# Design review: a minibinder for a CMP/dCMP-type deaminase domain-containing protein

The target is a CMP/dCMP-type deaminase domain-containing protein.

Target sequence: MKISKLVGILNDMPRKNKSSVSRKHYTIIACALDKRGRVLAMRTNDYNCSHPLQKYYAEKVGRPEAIFLHAEVATLIAARKEVYKLLIARVDMQGNPLPAKPCSICEKAIAAFGVKEIEYTQ

Starting binder: QSEAYRRNLRRLPDILQHFRFRAGHMSEEEVLDIARSFERDVRENPRLSEDEKRDILRELARGVDEILREIRRRRRLAQ

The two are predicted to dock like this:
């Protein structure tokens, strides 16, 4: 799995959040890989699904209100195995890559999960 | 059994299995911090009965004990 393929997968997904309420809340997709490059899990962000681990890392970085699963944390939970590499992709309305550097919550989680490599759209 | 109880019981295995798979990445202190955070959420949940809280927390304690023993075992083997 390469970052460019992950962007393609994201672009092939139905666009859920087309309302005028928030055009800046684009869908982010994350993909967890093992040492051999096999896909362990793939998840998008979900603003309706909270999780105790998301809440925990959000509290640790001083953002206790950010309880809904980010794509990175959801993917790490779903992997159920050691994650070697995490790919993170974000696109604009036209499907072009946007910066997807993990936020402070996800950086804390990524480090705690022992992930060795991250790659994200620029 | 309430819906809140079932939801919390389903999420508990996710957390504990995750600790098991990540035992080489997490310290004992981090495991305990997460466990205390989850315990607080359970104790403060108004949708759970006292019996339901006790059940969830017993399963949490058992699972955490297993994970801490595994972390300690790995530390001894690495010495």
């Amino acid at each position: 799995m390469k970052i460019s393929k992950l962007v393609g997968i994201l672009n092939d997904m139905p666009r859920k959040n087309k309302s005028s309420v928030s055009r800046k809340h684009y869908t982010i997709i994350a993909c967890a890989l093992d040492k051999r490059g096999r896909v362990l899990a793939m998840r998008t962000n979900d603003y309706n699904c909270s999780h105790p681990l998301q809440k925990y890392y959000a509290e640790k970085v001083g953002r206790p209100e950010a309880i809904f699963l980010h794509a990175e944390v959801a993917t790490l939970i779903a992997a159920r195995k050691e994650v070697y590499k995490l790919l993170i992709a974000r696109v604009d309305m036209q499907g072009n890559p946007l910066p997807a550097k993990p936020c402070s919550i996800c950086e804390k989680a990524i480090a705690a999960f022992g992930v060795k490599e991250i790659e994200y759209t620029q | 059994q309430s819906e809140a109880y079932r939801r919390n019981l389903r999420r508990l295995p996710d957390i504990l299995q995750h600790f098991r798979f990540r035992a080489g990445h997490m310290s004992e202190e981090e495991v305990l911090d997460i466990a205390r955070s989850f315990e607080r959420d359970v104790r403060e949940n108004p949708r759970l009965s006292e019996d339901e809280k006790r059940d969830i927390l017993r399963e949490l304690a058992r699972g955490v004990d297993e994970i801490l023993r595994e972390i300690r075992r790995r530390r001894r083997l690495a010495q």

Every structure here is computed, and every effect on binding is estimated from those models rather than measured.

## Round 1: D41W

D41, on the binder's second helix, lies against target K55 and forms a salt bridge with it. With tryptophan there, the design is a far better predicted binder and becomes the running best. W41 gives up the salt bridge but spreads across target S50, H51, P52 and K55. The surface buried by its broad ring probably outweighs the lost charge pair.

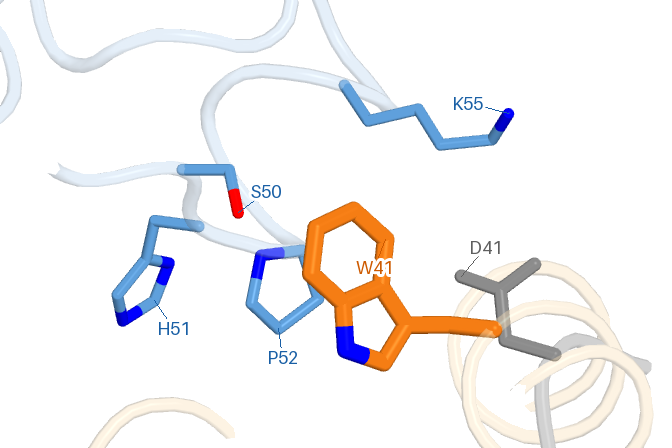
D41W beside target S50, H51, P52 and K55, with the old side chain in gray, the new one in orange and target residues in blue. The close-ups each come from a single predicted structure, whose polar contacts are dashed; the text follows the consensus of the predictions, so the two can differ.

## Round 2: R22L

On the binder's first helix, R22 rests against target F113 and hydrogen-bonds to the backbone of A112. Leucine is predicted to weaken binding, so R22 stays. L22 still meets F113, and binder H18 gains contact with target L53, but the hydrogen bond is gone. A wholly nonpolar side chain may be a poor neighbor for the target's polar backbone here.

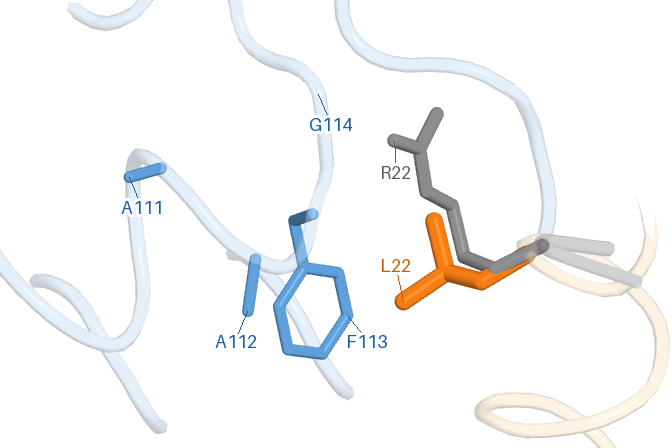
R22L with target A111, A112, F113 and G114.

## Round 3: D14N

Binder D14, in the first helix, forms a salt bridge with target R80, hydrogen-bonds to H51 and touches both H51 and I77. The asparagine variant is less likely to bind, by the model, and is set aside. N14 retains only the I77 contact. Since the two side chains are close in size, the negative charge is probably what matters.

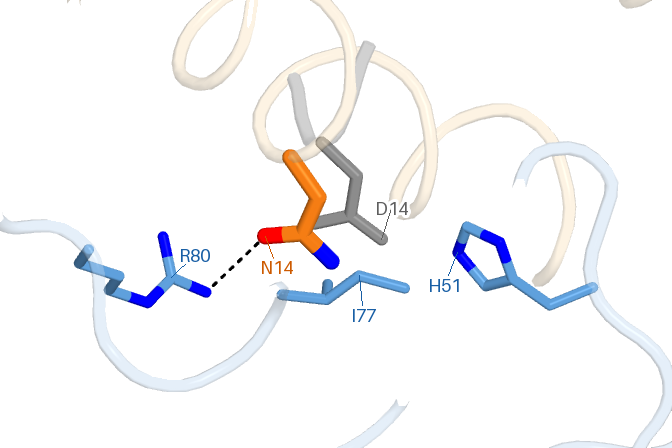
D14N with target H51, I77 and R80.

## Round 4: I15Y

I15 sits on the binder's first helix against target P52 and L53. Tyrosine makes a far poorer predicted binder, and isoleucine is retained. Y15 touches the same residues, so the contacts alone do not explain the drop. The space may be too tight for a long ring with a polar tip.

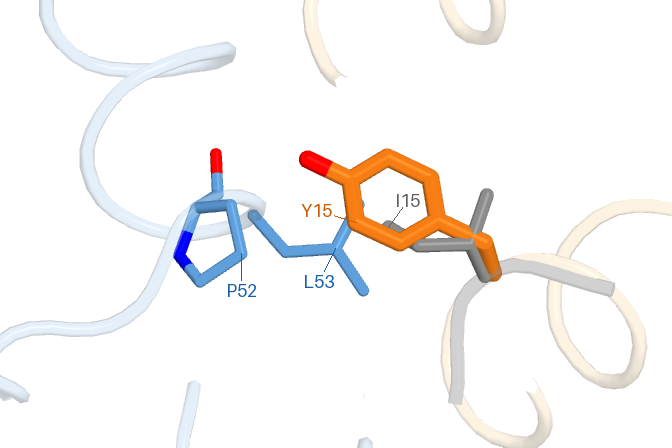
I15Y beside target P52 and L53.

## Round 5: R40Y

From the binder's second helix, R40 makes a salt bridge to target E59. The change to tyrosine is predicted to weaken binding and is not kept. Y40 loses E59 and only grazes target K55, apparently trading a useful charge pair for very little packing.

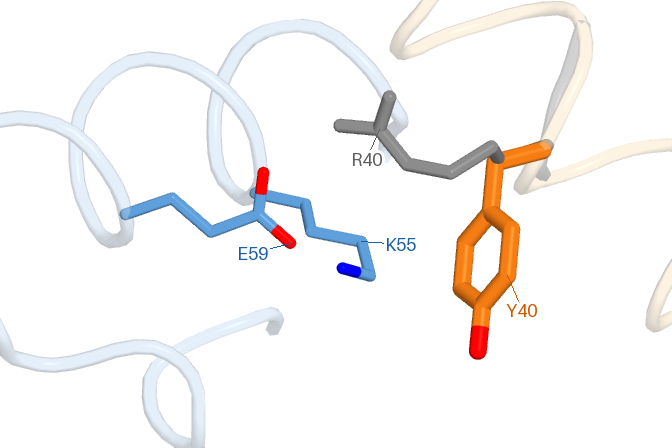
R40Y with target K55 and E59.

## Round 6: F38R

Binder F38, also in the second helix, leans on target P52. By the model, the arginine variant is much less likely to bind, and F38 remains. R38 still reaches P52, and binder S37 gains a hydrogen bond to target E59. The likely cost lies in putting a charge where an aromatic face covered the nonpolar proline ring.

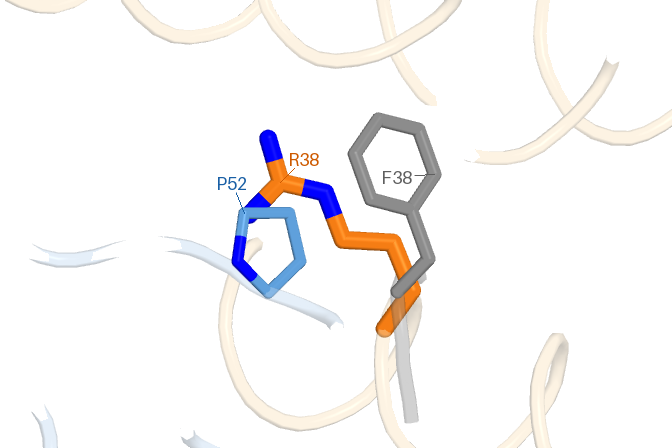
F38R next to target P52.

## Round 7: I34E

In the running best, second-helix I34 contacts target Y56. Glutamate is predicted to weaken binding greatly and is dropped. E34 does touch target L53 and Y56 and hydrogen-bonds to Y57, while binder Q17 loses its packing against target R80. The new bond probably cannot repay the cost of stripping water from a carboxylate among these largely nonpolar side chains.

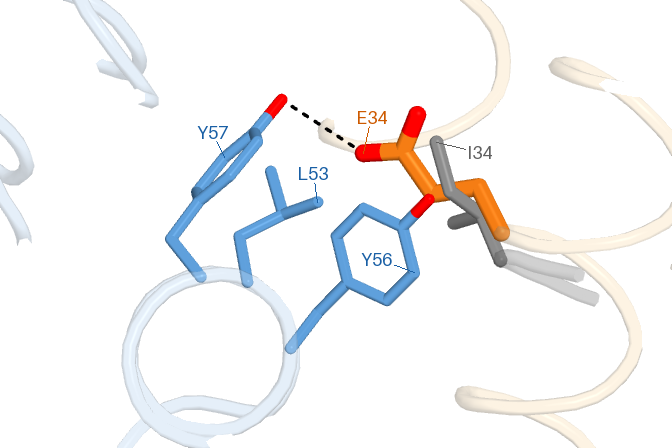
I34E among target L53, Y56 and Y57.

## Round 8: R22N

Asparagine replaces binder R22, with its hydrogen bond to the target's A112 backbone and its contact with F113. Predicted binding is about the same, and the running best keeps arginine. N22 only brushes target A112, F113 and G114, while binder H18 picks up target L53. Arginine's contacts thus seem dispensable, which suggests that leucine's penalty has more to do with its nonpolar character or shape than with the missing bond.

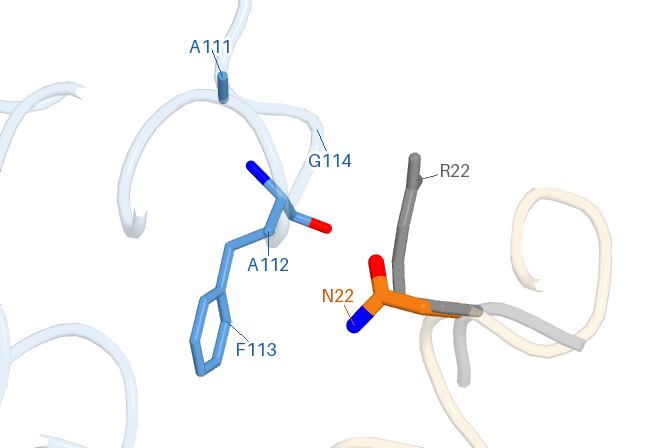
R22N with target A111, A112, F113 and G114.

## Round 9: R11Y

R11, in the binder's first helix, hydrogen-bonds to the backbone of target S50 and lies along H51 and P52. Tyrosine gives a better predicted binder and joins W41 in the running best. Y11 makes the same contacts, and binder H18 loses a hydrogen bond to target Y57, so the contacts offer no clear explanation. A rigid ring may fit over H51 and P52 with less loss of freedom than a flexible arginine.

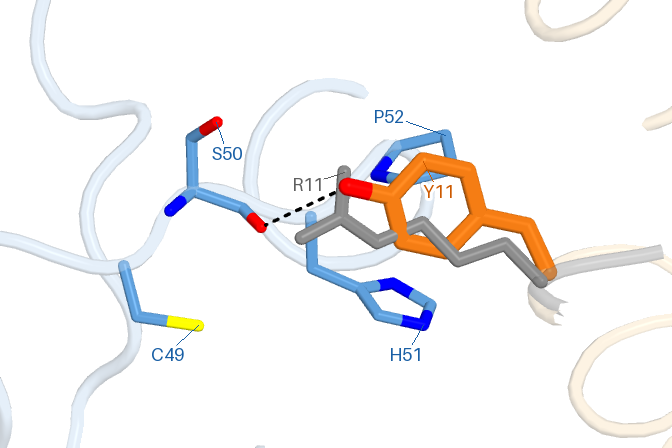
R11Y beside target C49, S50, H51 and P52.

## Round 10: D14Y

This change puts tyrosine in place of binder D14, which bonds to target H51 and R80 and touches I77. The result is much less likely to bind, by the model, so aspartate stays. Y14 lies against I77 and R80 but has neither the salt bridge nor any hold on H51. Ring packing appears to be a poor substitute for those polar interactions.

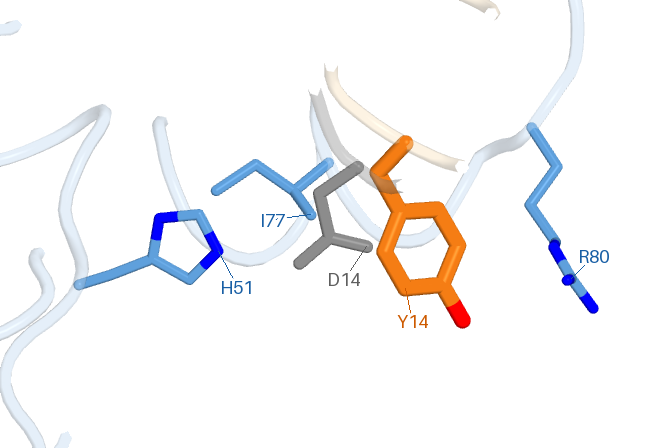
D14Y with target H51, I77 and R80.

## Round 11: D14F

Phenylalanine takes the place of the same binder aspartate amid target H51, I77 and R80. It yields a far poorer predicted binder and is discarded. Like tyrosine, F14 touches only I77 and R80. The similar result without a hydroxyl points to the lost carboxylate, perhaps compounded by bulk, since asparagine costs less than either ring.

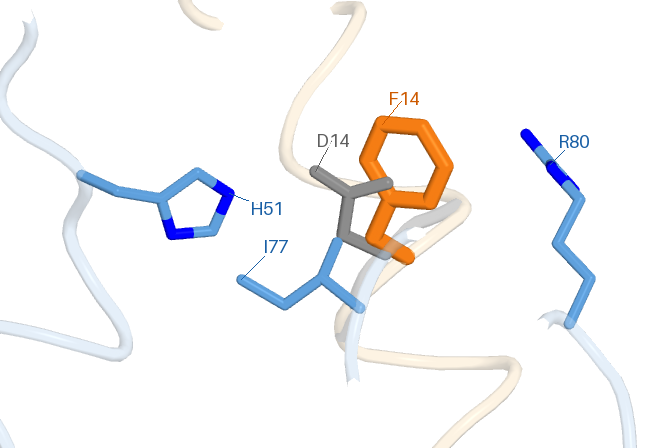
D14F with target H51, I77 and R80.

## Round 12: E30R

E30, on the binder's second helix, has only a glancing contact with target A112. Reversing its charge leaves the design about as likely to bind, by the model, and the change is not carried forward. R30 hydrogen-bonds to target Y56, while binder H18 gains contact with target L53 and a hydrogen bond to Y57. These bonds may merely replace equally good ones to water.

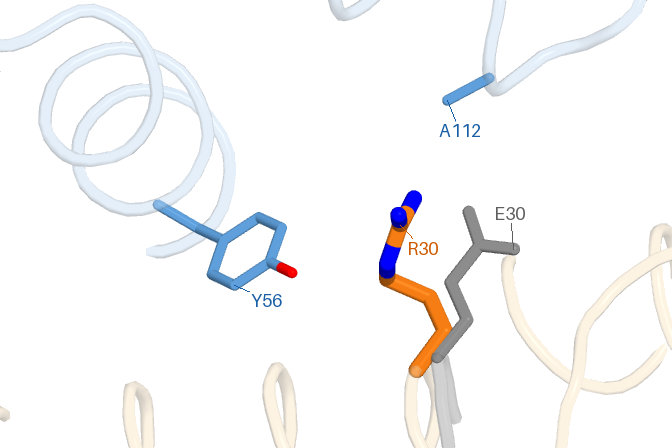
E30R with target Y56 and A112.

## Round 13: I34F

Binder I34, which rests on target Y56, becomes phenylalanine. The change is predicted to weaken binding sharply, leaving the running best as it is. F34 reaches target L53 as well as Y56, and binder S37 gains a hydrogen bond to target E59, but binder D14 loses its bond and packing with target H51. The larger ring may shift how the helices sit on the target.

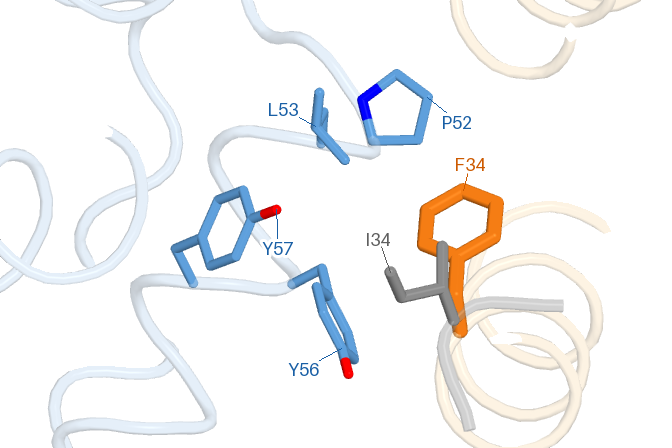
I34F among target P52, L53, Y56 and Y57.

## Round 14: Y11N

Binder Y11 covers target H51 and P52 and hydrogen-bonds to the S50 backbone. With asparagine the design is a poorer predicted binder, so tyrosine is kept. N11 touches only P52, and is probably too short to span this stretch of the target.

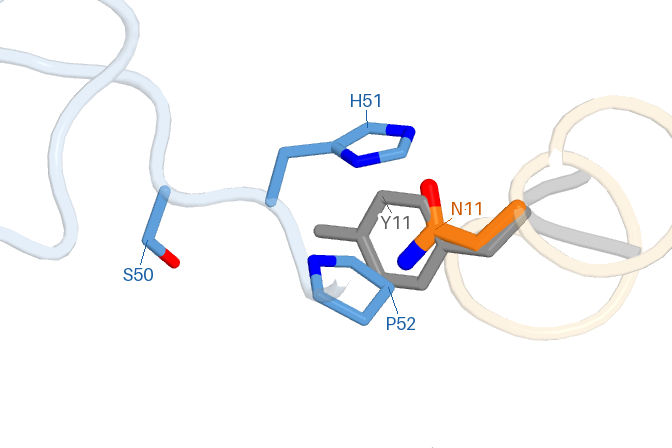
Y11N beside target S50, H51 and P52.

## Round 15: H18E

H18, on the first helix of the running best, sits against target F113. Glutamate makes binding less likely, by the model, and is not adopted. E18 keeps that contact, and binder R22 adds packing with target A112, so lost contacts are not the explanation. A negative charge may be unwelcome beside the nonpolar ring of F113.

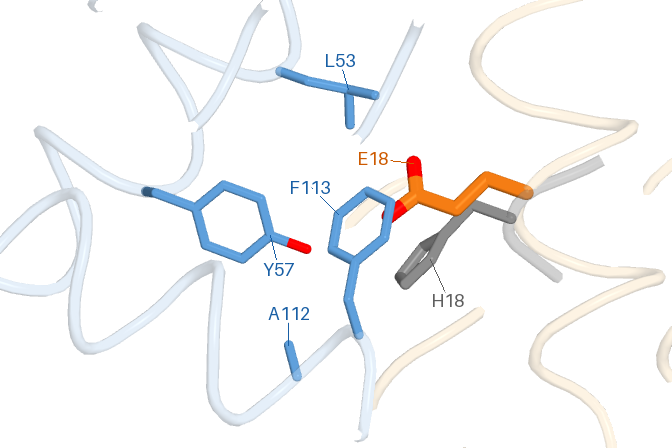
H18E with target L53, Y57, A112 and F113.

## Round 16: F21I

F21, in the binder's first helix, lies against target loop residues R80 and K81. Isoleucine is predicted to strengthen binding and enters the running best. I21 keeps both contacts and adds target E82. The backbone of binder P13 gains a hydrogen bond to target R80, and binder Q17 exchanges its earlier bond with R80 for one to that residue's backbone. The smaller side chain may let the helix settle more snugly against the loop.

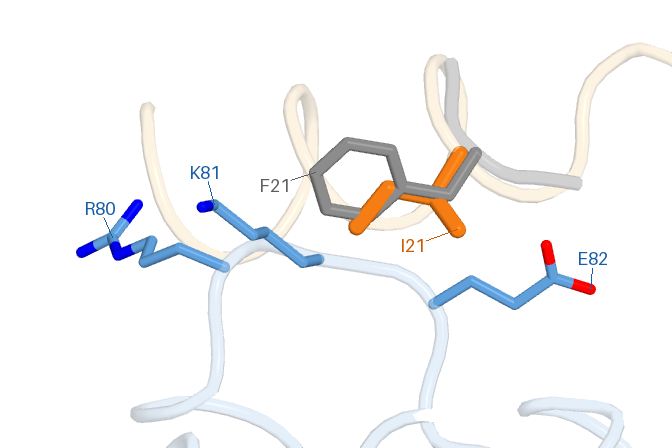
F21I beside target R80, K81 and E82.

## Round 17: H18F

Phenylalanine replaces binder H18 next to target F113. Predicted binding is essentially unchanged, and histidine stays. F18 touches target A112 as well as F113, to no evident benefit. Taken with the glutamate result, this suggests that either ring suits the site better than an acid does.

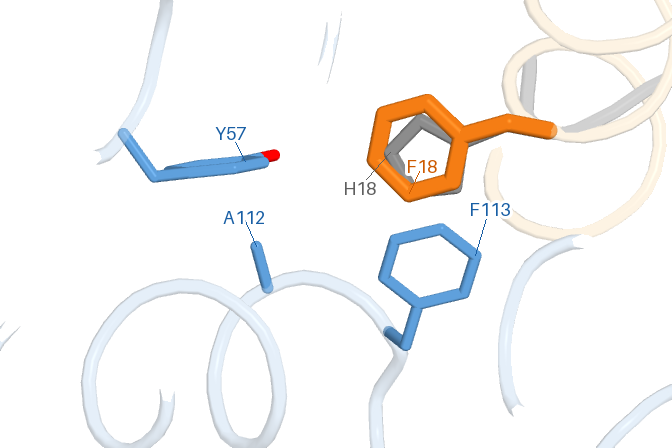
H18F with target Y57, A112 and F113.

## The final design: R11Y, F21I and D41W

The best design overall comes from round 16 and carries R11Y, F21I and D41W. It is a far better predicted binder than the start, and its interface is modelled with confidence.

Final binder: QSEAYRRNLRYLPDILQHFRIRAGHMSEEEVLDIARSFERWVRENPRLSEDEKRDILRELARGVDEILREIRRRRRLAQ

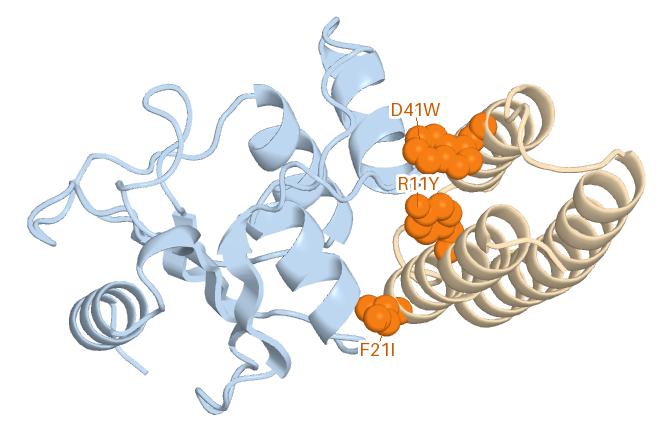
The whole final complex, with the target in pale blue, the binder in pale orange and the side chains changed by R11Y, F21I and D41W as orange spheres.

## What this target wants from a binder

The predictions favor aromatic side chains around target P52. Binder W41 brings the largest gain, Y11 covers H51 and P52 while bonding to the S50 backbone, and F38 is much preferred to arginine. Beside target L53 and Y56, they favor compact nonpolar residues: isoleucine at binder positions 15 and 34 does far better than the larger rings tried there, or than glutamate at 34.

Charge is favored where it has a partner. Binder D14, paired with target R80 and H51, outperforms every replacement tried, and binder R40, opposite target E59, does better than tyrosine. Binder D33 also pairs with target K60, though no round tests it. Against the target loop from R80 to E82, isoleucine is preferred to phenylalanine at binder position 21.

The models allow more freedom near target A112 and F113, accepting histidine or phenylalanine at binder position 18, arginine or asparagine at 22, and glutamate or arginine at 30. Even there, they disfavor glutamate at 18 and leucine at 22. Across the interface, the predictions argue against breaking the salt bridges at binder positions 14 and 40, placing charge against nonpolar target surface, and treating extra contacts alone as a sign of improvement.